Interviewer: The target is bacterial Hydrogenase-4 component J: MNGDIVFYRLNAKIMERDGDIPADAKQVIYYSLAIGHHVGVFDCFKPVLRCSGDFYQRLVTALPEGEARRKLDGIHRFGEITIDRSHTELLGAAIDQVSPALDSESADWLRELGTSLAAIEAEPAIYLMGRRL

The starting nanobody, numbered sequentially, is: EVQLVESGGGTVQPGGSLRLSCEVSGTGITVLGAGWDRQAPGKQRELVATIRDGRPNNYADSVKGRFAISRDKDKNTVYLEMNNLKPEDTAVYYCDVFLRREGGIADFTSWGQGTQVTVSS

Structure prediction before any mutation:
Amino acid sequence: MNGDIVFYRLNAKIMERDGDIPADAKQVIYYSLAIGHHVGVFDCFKPVLRCSGDFYQRLVTALPEGEARRKLDGIHRFGEITIDRSHTELLGAAIDQVSPALDSESADWLRELGTSLAAIEAEPAIYLMGRRL
Amino acid sequence: EVQLVESGGGTVQPGGSLRLSCEVSGTGITVLGAGWDRQAPGKQRELVATIRDGRPNNYADSVKGRFAISRDKDKNTVYLEMNNLKPEDTAVYYCDVFLRREGGIADFTSWGQGTQVTVSS
């Protein structure tokens, strides 16, 4: 569990932003959600993707050099990232470019990320937050 | 629009010190974090140090104990203190910032033009 990367699907229409949560409370809340515990109103933060830190780094390194790779590397650089509609085309294009050259596990994980990008396209109030547990 | 101005580079002898500065300007933005990368001739760009929420997050192994990143929120400026400099530290150093636009949800990065650091005897 510790060291894993988890992406959460949030909805700005339900809870405007997670940024108002104190930093020490964020760690406990997101960890609890990742292991399936109920955390009251924060149950609306849905963990939708998970992998080990090593797996995630291999995925990031496999992406073409450029803005998409740099965006996803933000978890390593800064601890967490937030993805909304402004990034869906960028990330989608990078996923499509690299997926044919990847092993099936990596390609399947990126396809699941693509599912969340499509959800954002359909409803721009949806966004993702990715962080290390 | 976000603008980054790096300064503080120069030529120093081995064992010397420099302090790099990166002033961040722009309207309608919140700076969440910042970092420094470097690129030596013929090499790939590498992460040197990052800071988020006023706390250092990462250092490259090659600079641990010698470099320190910090941020002055009042001046909207990011610093890299470089001590005990070595010839292998010679590179162009780039400031990057991790920011969010007012009214937006997603984070973005922006990069400066770079400042040259040369360590030679």

Designer: All structures and binding changes here are computed, not measured, and reflect how a model judges each variant's interface.

Interviewer: The first step mutates the binder's threonine 50 to alanine. What does the threonine touch?

Designer: In CDR2, it rests against target Arg77 and Phe78 and hydrogen-bonds to Arg77's backbone. The mutation is expected to make little difference, so the parent sequence stays. Alanine keeps only the Phe78 contact, but binder Arg55 gains a backbone bond there, perhaps compensating.

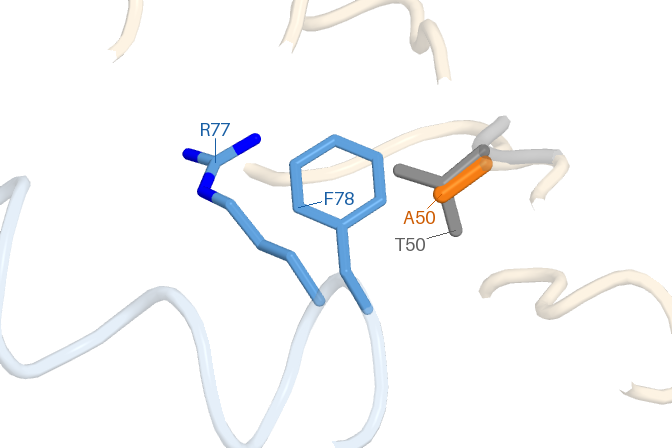
Threonine 50 to alanine beside Arg77 and Phe78, with the old side chain gray, the new orange and target residues blue. Throughout, dashed lines are the polar contacts of just the one model drawn; the description keeps to bonds found in a majority of the models.

Interviewer: What about asparagine 58 to serine, aspartate 96 to threonine and aspartate 107 to serine?

Designer: Asn58 bonds to target His76's backbone. In CDR3, Asp96 and Asp107 form salt bridges with target Arg77 and Lys71, respectively. Together these are expected to hurt. Ser58 loses contact and both bridges vanish, although Ser107 still hydrogen-bonds to Lys71. Losing the charge pairs is a plausible cause.

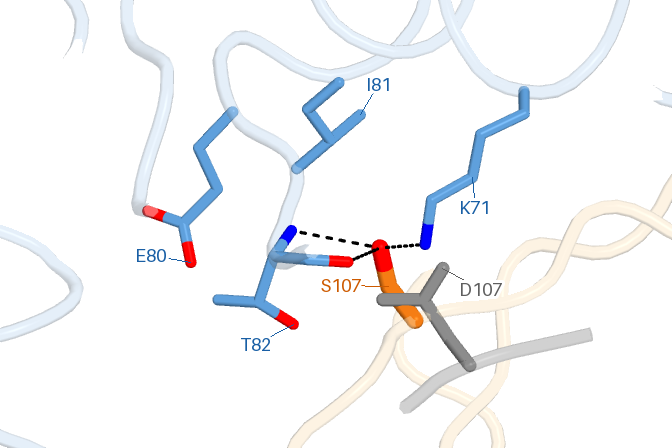
Aspartate 107 to serine, near target Lys71, Ile81 and Thr82.

Interviewer: And asparagine 57 to leucine?

Designer: This CDR2 asparagine bonds to the backbone of target His76 and Arg77. Leucine is expected to help, and joins the parent sequence. It lies against target Phe78, while binder Asn58 picks up a bond to Arg77's backbone. The design probably gains nonpolar contact while a neighbor covers part of the polar role.

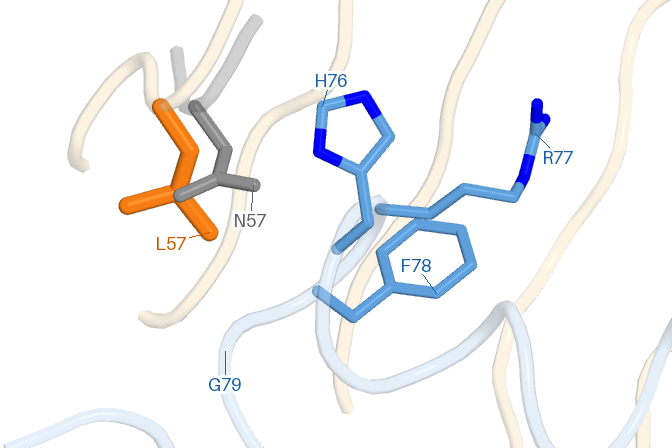
Asparagine 57 to leucine, near target His76, Arg77 and Phe78.

Interviewer: Next come leucine 57 to proline and arginine 100 to lysine.

Designer: Leu57 touches target Phe78, and CDR3's Arg100 sits near the like-charged target Arg17. The pair is expected to hurt. Neither replacement holds a contact, and binder Arg52 and Asn58 lose bonds to target Glu80 and His76. Proline's rigid backbone may distort CDR2.

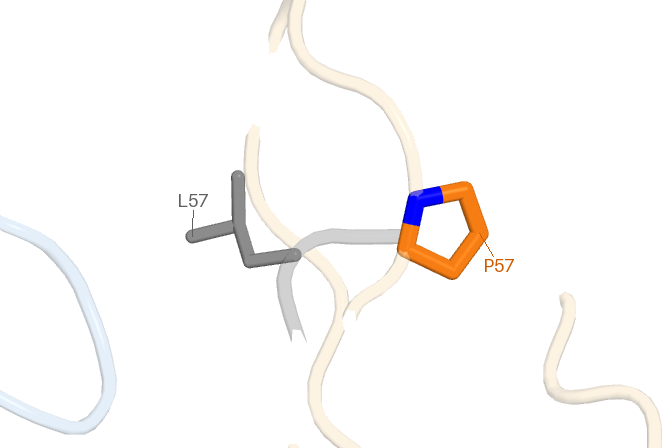
Leucine 57 to proline, with the old binder laid onto the new pose.

Interviewer: How about arginine 100 to aspartate, alanine 106 to isoleucine and phenylalanine 108 to leucine?

Designer: Arg100 is near target Arg17, Ala106 touches target Asp84 and bonds to it through its own backbone, and Phe108 grazes target His87. These CDR3 mutations are expected to hurt badly. The model cannot place the binder reliably, so crowding by the branched isoleucine is only a guess.

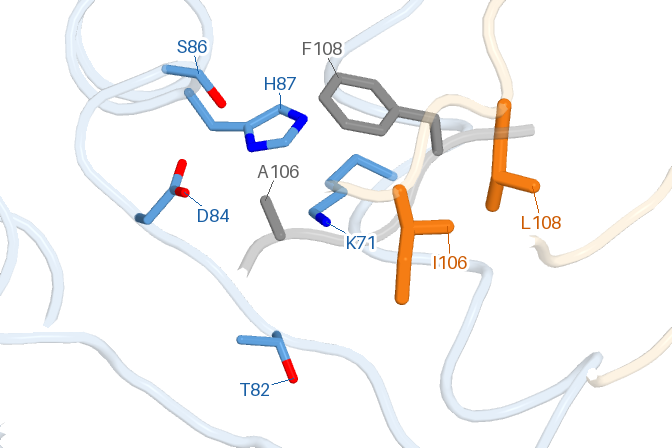
Alanine 106 to isoleucine and phenylalanine 108 to leucine, laid onto the earlier pose near target Asp84 and His87.

Interviewer: What happens with phenylalanine 98 to tyrosine?

Designer: This CDR3 ring sits against target Phe78 and Ile81. Adding a hydroxyl is expected to hurt. Tyrosine bonds to target Glu80, but binder Arg52 loses its Phe78 contact and its bond to Glu80's backbone. The longer, more polar side chain seems to disturb nearby interactions.

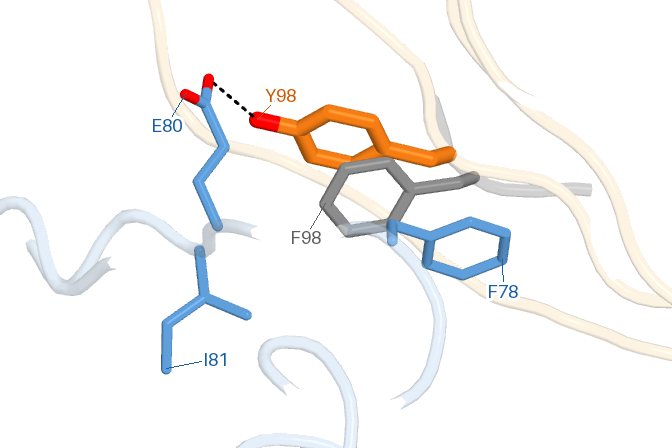
Phenylalanine 98 to tyrosine, near target Phe78, Glu80 and Ile81.

Interviewer: And phenylalanine 98 to leucine with alanine 106 to glycine?

Designer: The originals touch target Phe78 and Ile81, and target Asp84, respectively. This pair is expected to help, and both are carried forward. Leucine keeps the Phe78 contact, glycine keeps the backbone bond to Asp84, and binder Asp107 regains a bond to target His87. Smaller residues may let CDR3 settle better, though neither can be credited alone.

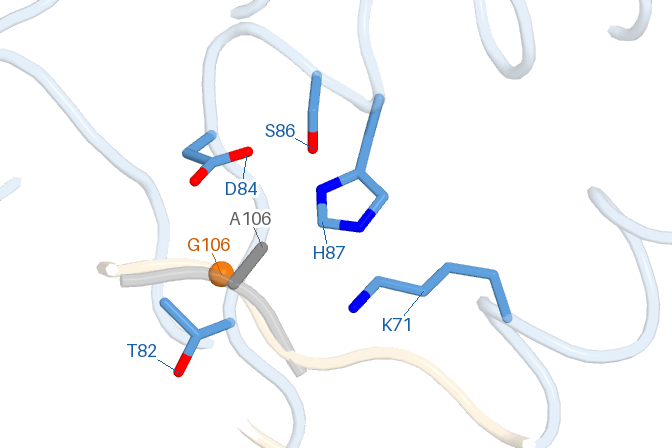
Alanine 106 to glycine, near target Thr82, Asp84 and His87.

Interviewer: Then glycine 106 to tyrosine and aspartate 107 to arginine?

Designer: Gly106 bonds to target Asp84, while Asp107 engages target Lys71, Ile81, Thr82 and His87. Both together are expected to hurt severely. No dependable binding arrangement emerges. Added bulk and a positive charge facing Lys71 are both plausible causes.

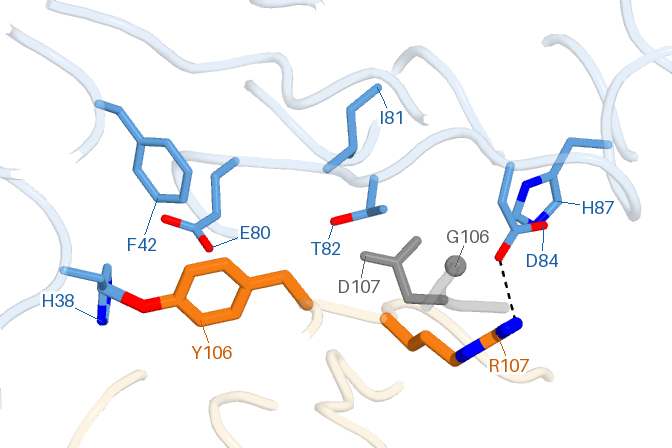
Glycine 106 to tyrosine and aspartate 107 to arginine, near target Thr82, Asp84 and His87.

Interviewer: What of aspartate 53 to asparagine, leucine 98 to arginine and glutamate 102 to glycine?

Designer: Asp53 brushes target Ala23, Leu98 meets target Phe78, and Glu102 has no lasting partner. The trio is expected to hurt greatly. Arg98 forms a salt bridge with target Glu80, yet binder Arg52 loses the same contacts as with tyrosine. Two neighboring arginines may compete here.

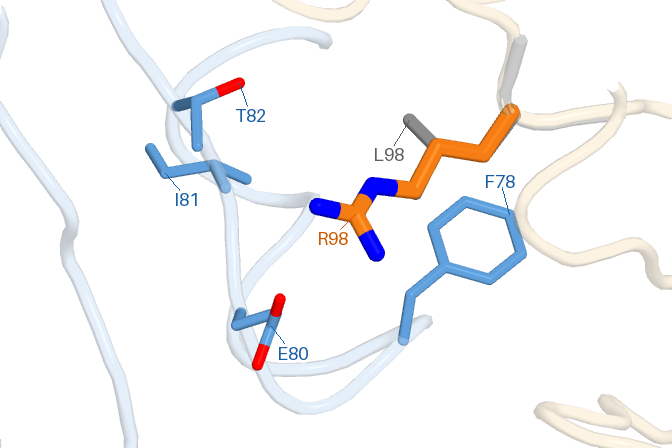
Leucine 98 to arginine, near target Phe78 and Glu80.

Interviewer: Suppose we take aspartate 107 to glutamate and threonine 109 to valine.

Designer: Asp107 pairs with target Lys71 and bonds backbone to backbone with target Thr82; Thr109 skims target Phe78. These are expected to hurt, and are dropped. Valine still only skims. Glutamate keeps the salt bridge but loses the backbone pairing, suggesting that length matters as well as charge.

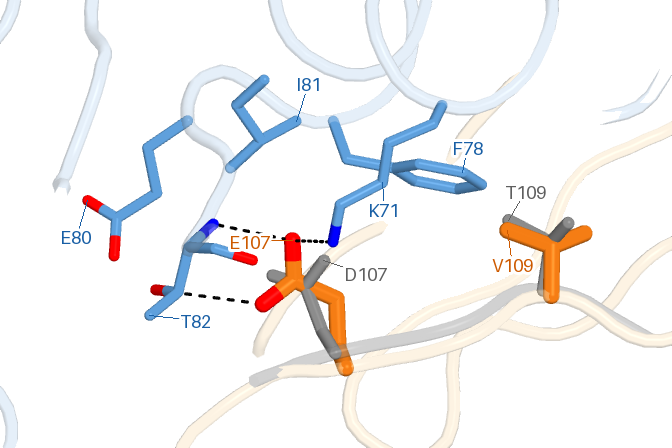
Aspartate 107 to glutamate and threonine 109 to valine, near target Lys71, Phe78 and Thr82.

Interviewer: And glycine 103 to asparagine with threonine 109 to leucine?

Designer: Gly103 has no stable contact, and Thr109 just reaches target Phe78. Little change is expected, and neither is kept. Asn103 finds no partner, while Leu109 presses against Phe78, so extra contact with that ring apparently guarantees nothing.

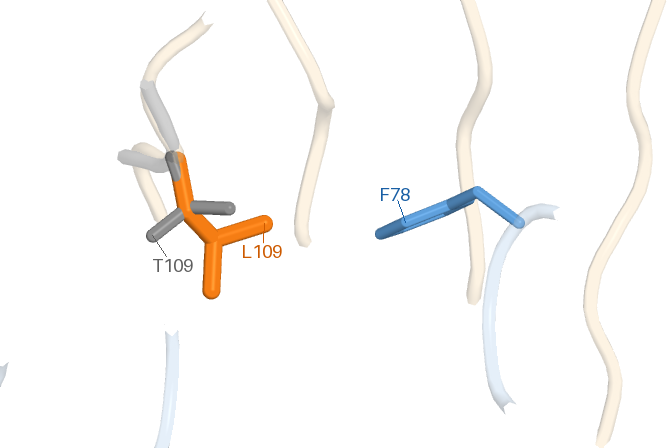
Threonine 109 to leucine, beside target Phe78.

Interviewer: Next, leucine 57 to asparagine, leucine 98 to tyrosine and glycine 104 to arginine?

Designer: Both leucines touch target Phe78, and Gly104's backbone bonds to target Arg17. The combination is expected to hurt a great deal. Asn57 bonds to target Arg77's backbone, and Arg104 hardly reaches Arg17. Tyr98 bonds to target Glu80's backbone as binder Arg52 lets go. Undoing the helpful leucine at 57 and introducing tyrosine probably both contribute.

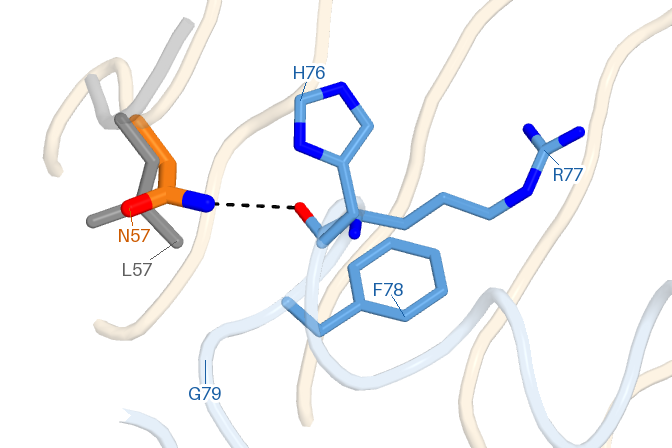
Leucine 57 to asparagine, near target Arg77 and Phe78.

Interviewer: What about threonine 30 to isoleucine and arginine 100 to lysine?

Designer: CDR1's Thr30 has no regular contact, and Arg100 lies near target Arg17. The expected effect is neutral, leaving the parent sequence unchanged. Neither replacement engages the target. Since lysine is tolerated here, proline is the likelier culprit in their earlier pairing.

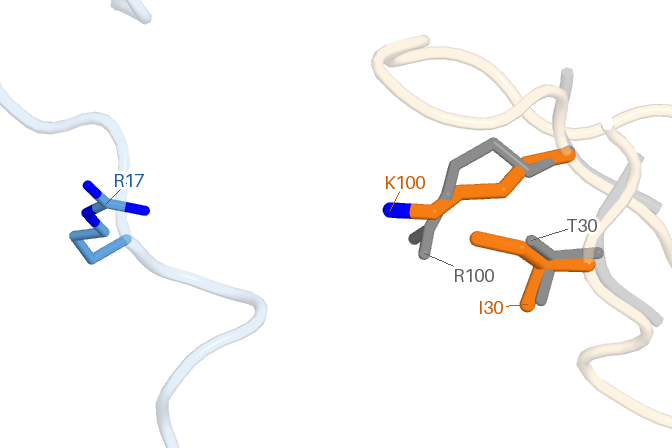
Threonine 30 to isoleucine and arginine 100 to lysine, with target Arg17.

Interviewer: And asparagine 58 to phenylalanine with leucine 98 to tyrosine?

Designer: Asn58 bonds to the backbone of target His76 and Arg77, and Leu98 touches target Phe78. This step is expected to hurt substantially. Phe58 makes no lasting contact. Tyr98 reaches target Ile81 and Lys71's backbone, while binder Asp107 loses Ile81. Lost hydrogen bonds and crowding may add up.

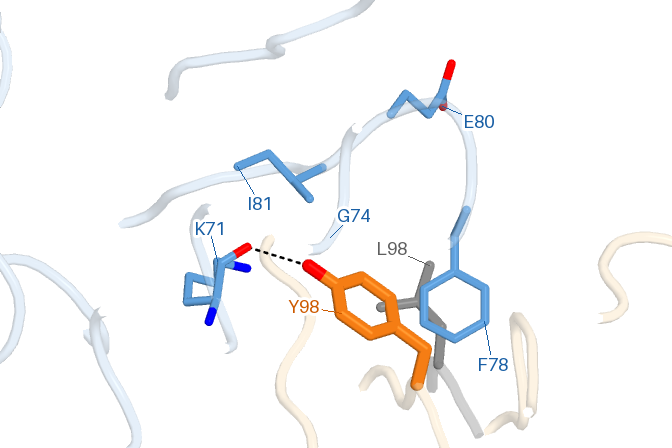
Leucine 98 to tyrosine, near target Lys71, Phe78 and Ile81.

Interviewer: How about valine 31 to phenylalanine, arginine 55 to tryptophan and leucine 99 to tyrosine?

Designer: These lie in CDR1, CDR2 and CDR3, and none consistently touches the target. They are expected to help, and all enter the parent sequence. Only Trp55 makes contact, lying against target Gly79, Glu80 and Arg131, where a broad ring may suit better than another positive charge. The other two could act indirectly: binder Phe108 now meets target His87, while Leu57 leaves target Phe78.

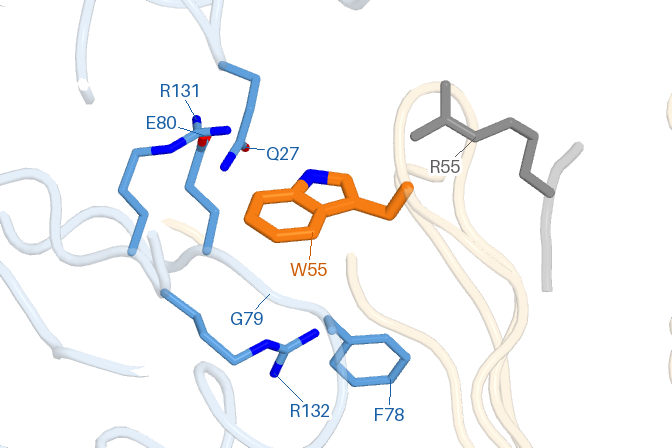
Arginine 55 to tryptophan, with the old binder laid onto the new pose, near target Gly79, Glu80 and Arg131.

Interviewer: Then tryptophan 55 to arginine, leucine 57 to asparagine and leucine 98 to tyrosine?

Designer: Trp55 covers that patch, Leu57 has no firm contact, and Leu98 touches target Phe78. Expect these to hurt heavily. Arg55 disengages, and although Asn57 and Tyr98 bond to the target's backbone, binder Ile105 and Asp107 lose bonds to target Thr82. The new bonds apparently cannot repay those losses.

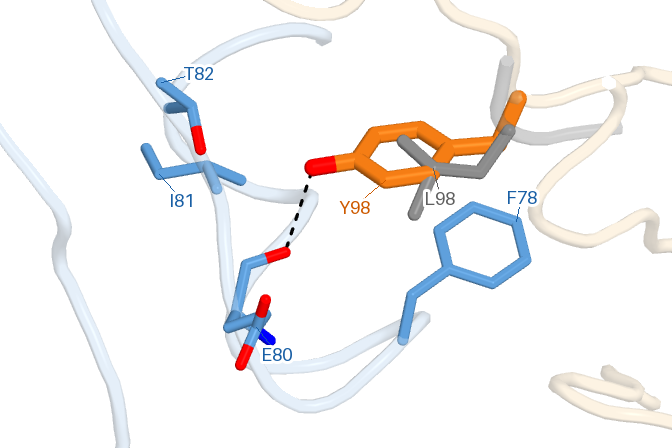
Leucine 98 to tyrosine, near target Phe78, Glu80 and Thr82.

Interviewer: And aspartate 96 to proline, aspartate 107 to glutamate and phenylalanine 108 to alanine?

Designer: The aspartates pair with target Arg77 and Lys71, and Phe108 rests on target His87. These mutations are expected to hurt sharply. Pro96 loses the salt bridge, Ala108 loses His87, and Glu107 makes fewer bonds to target Thr82. Several anchors probably weaken at once.

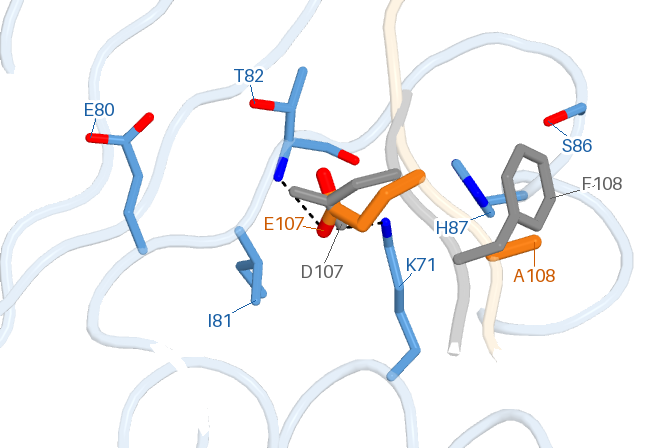
Aspartate 107 to glutamate and phenylalanine 108 to alanine, near target Lys71, Thr82 and His87.

Interviewer: Which design comes out best?

Designer: The one with Phe31, Trp55, Leu57, Leu98, Tyr99 and Gly106, predicted to bind far better than the start: EVQLVESGGGTVQPGGSLRLSCEVSGTGITFLGAGWDRQAPGKQRELVATIRDGWPLNYADSVKGRFAISRDKDKNTVYLEMNNLKPEDTAVYYCDVLYRREGGIGDFTSWGQGTQVTVSS

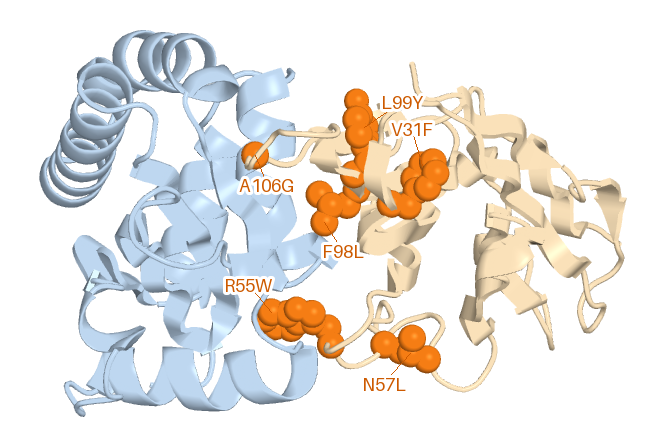
The final complex, with the target pale blue, the binder pale orange and mutated side chains as orange spheres.

Interviewer: What does this target want from a binder?

Designer: The predictions favor acidic partners for its positive charges: binder Asp37 and Asp96 for target Arg77, and the short Asp107 for target Lys71. They favor backbone bonds from binder positions 105 to 107 to target Thr82, Asp84 and His87, with a small residue at 106. Around target Phe78, they favor a compact nonpolar Leu98, with binder Arg52 and Asn58 bonding to the target's backbone. Leucine is preferred at 57, and the best design lays Trp55 against target Gly79, Glu80 and Arg131.

Variants with tyrosine or arginine at 98, bulk at 106, proline at 57, or replacements for Asn58, Asp96 or Asp107 all fare worse, though mostly in combination, so the predictions favor avoiding them.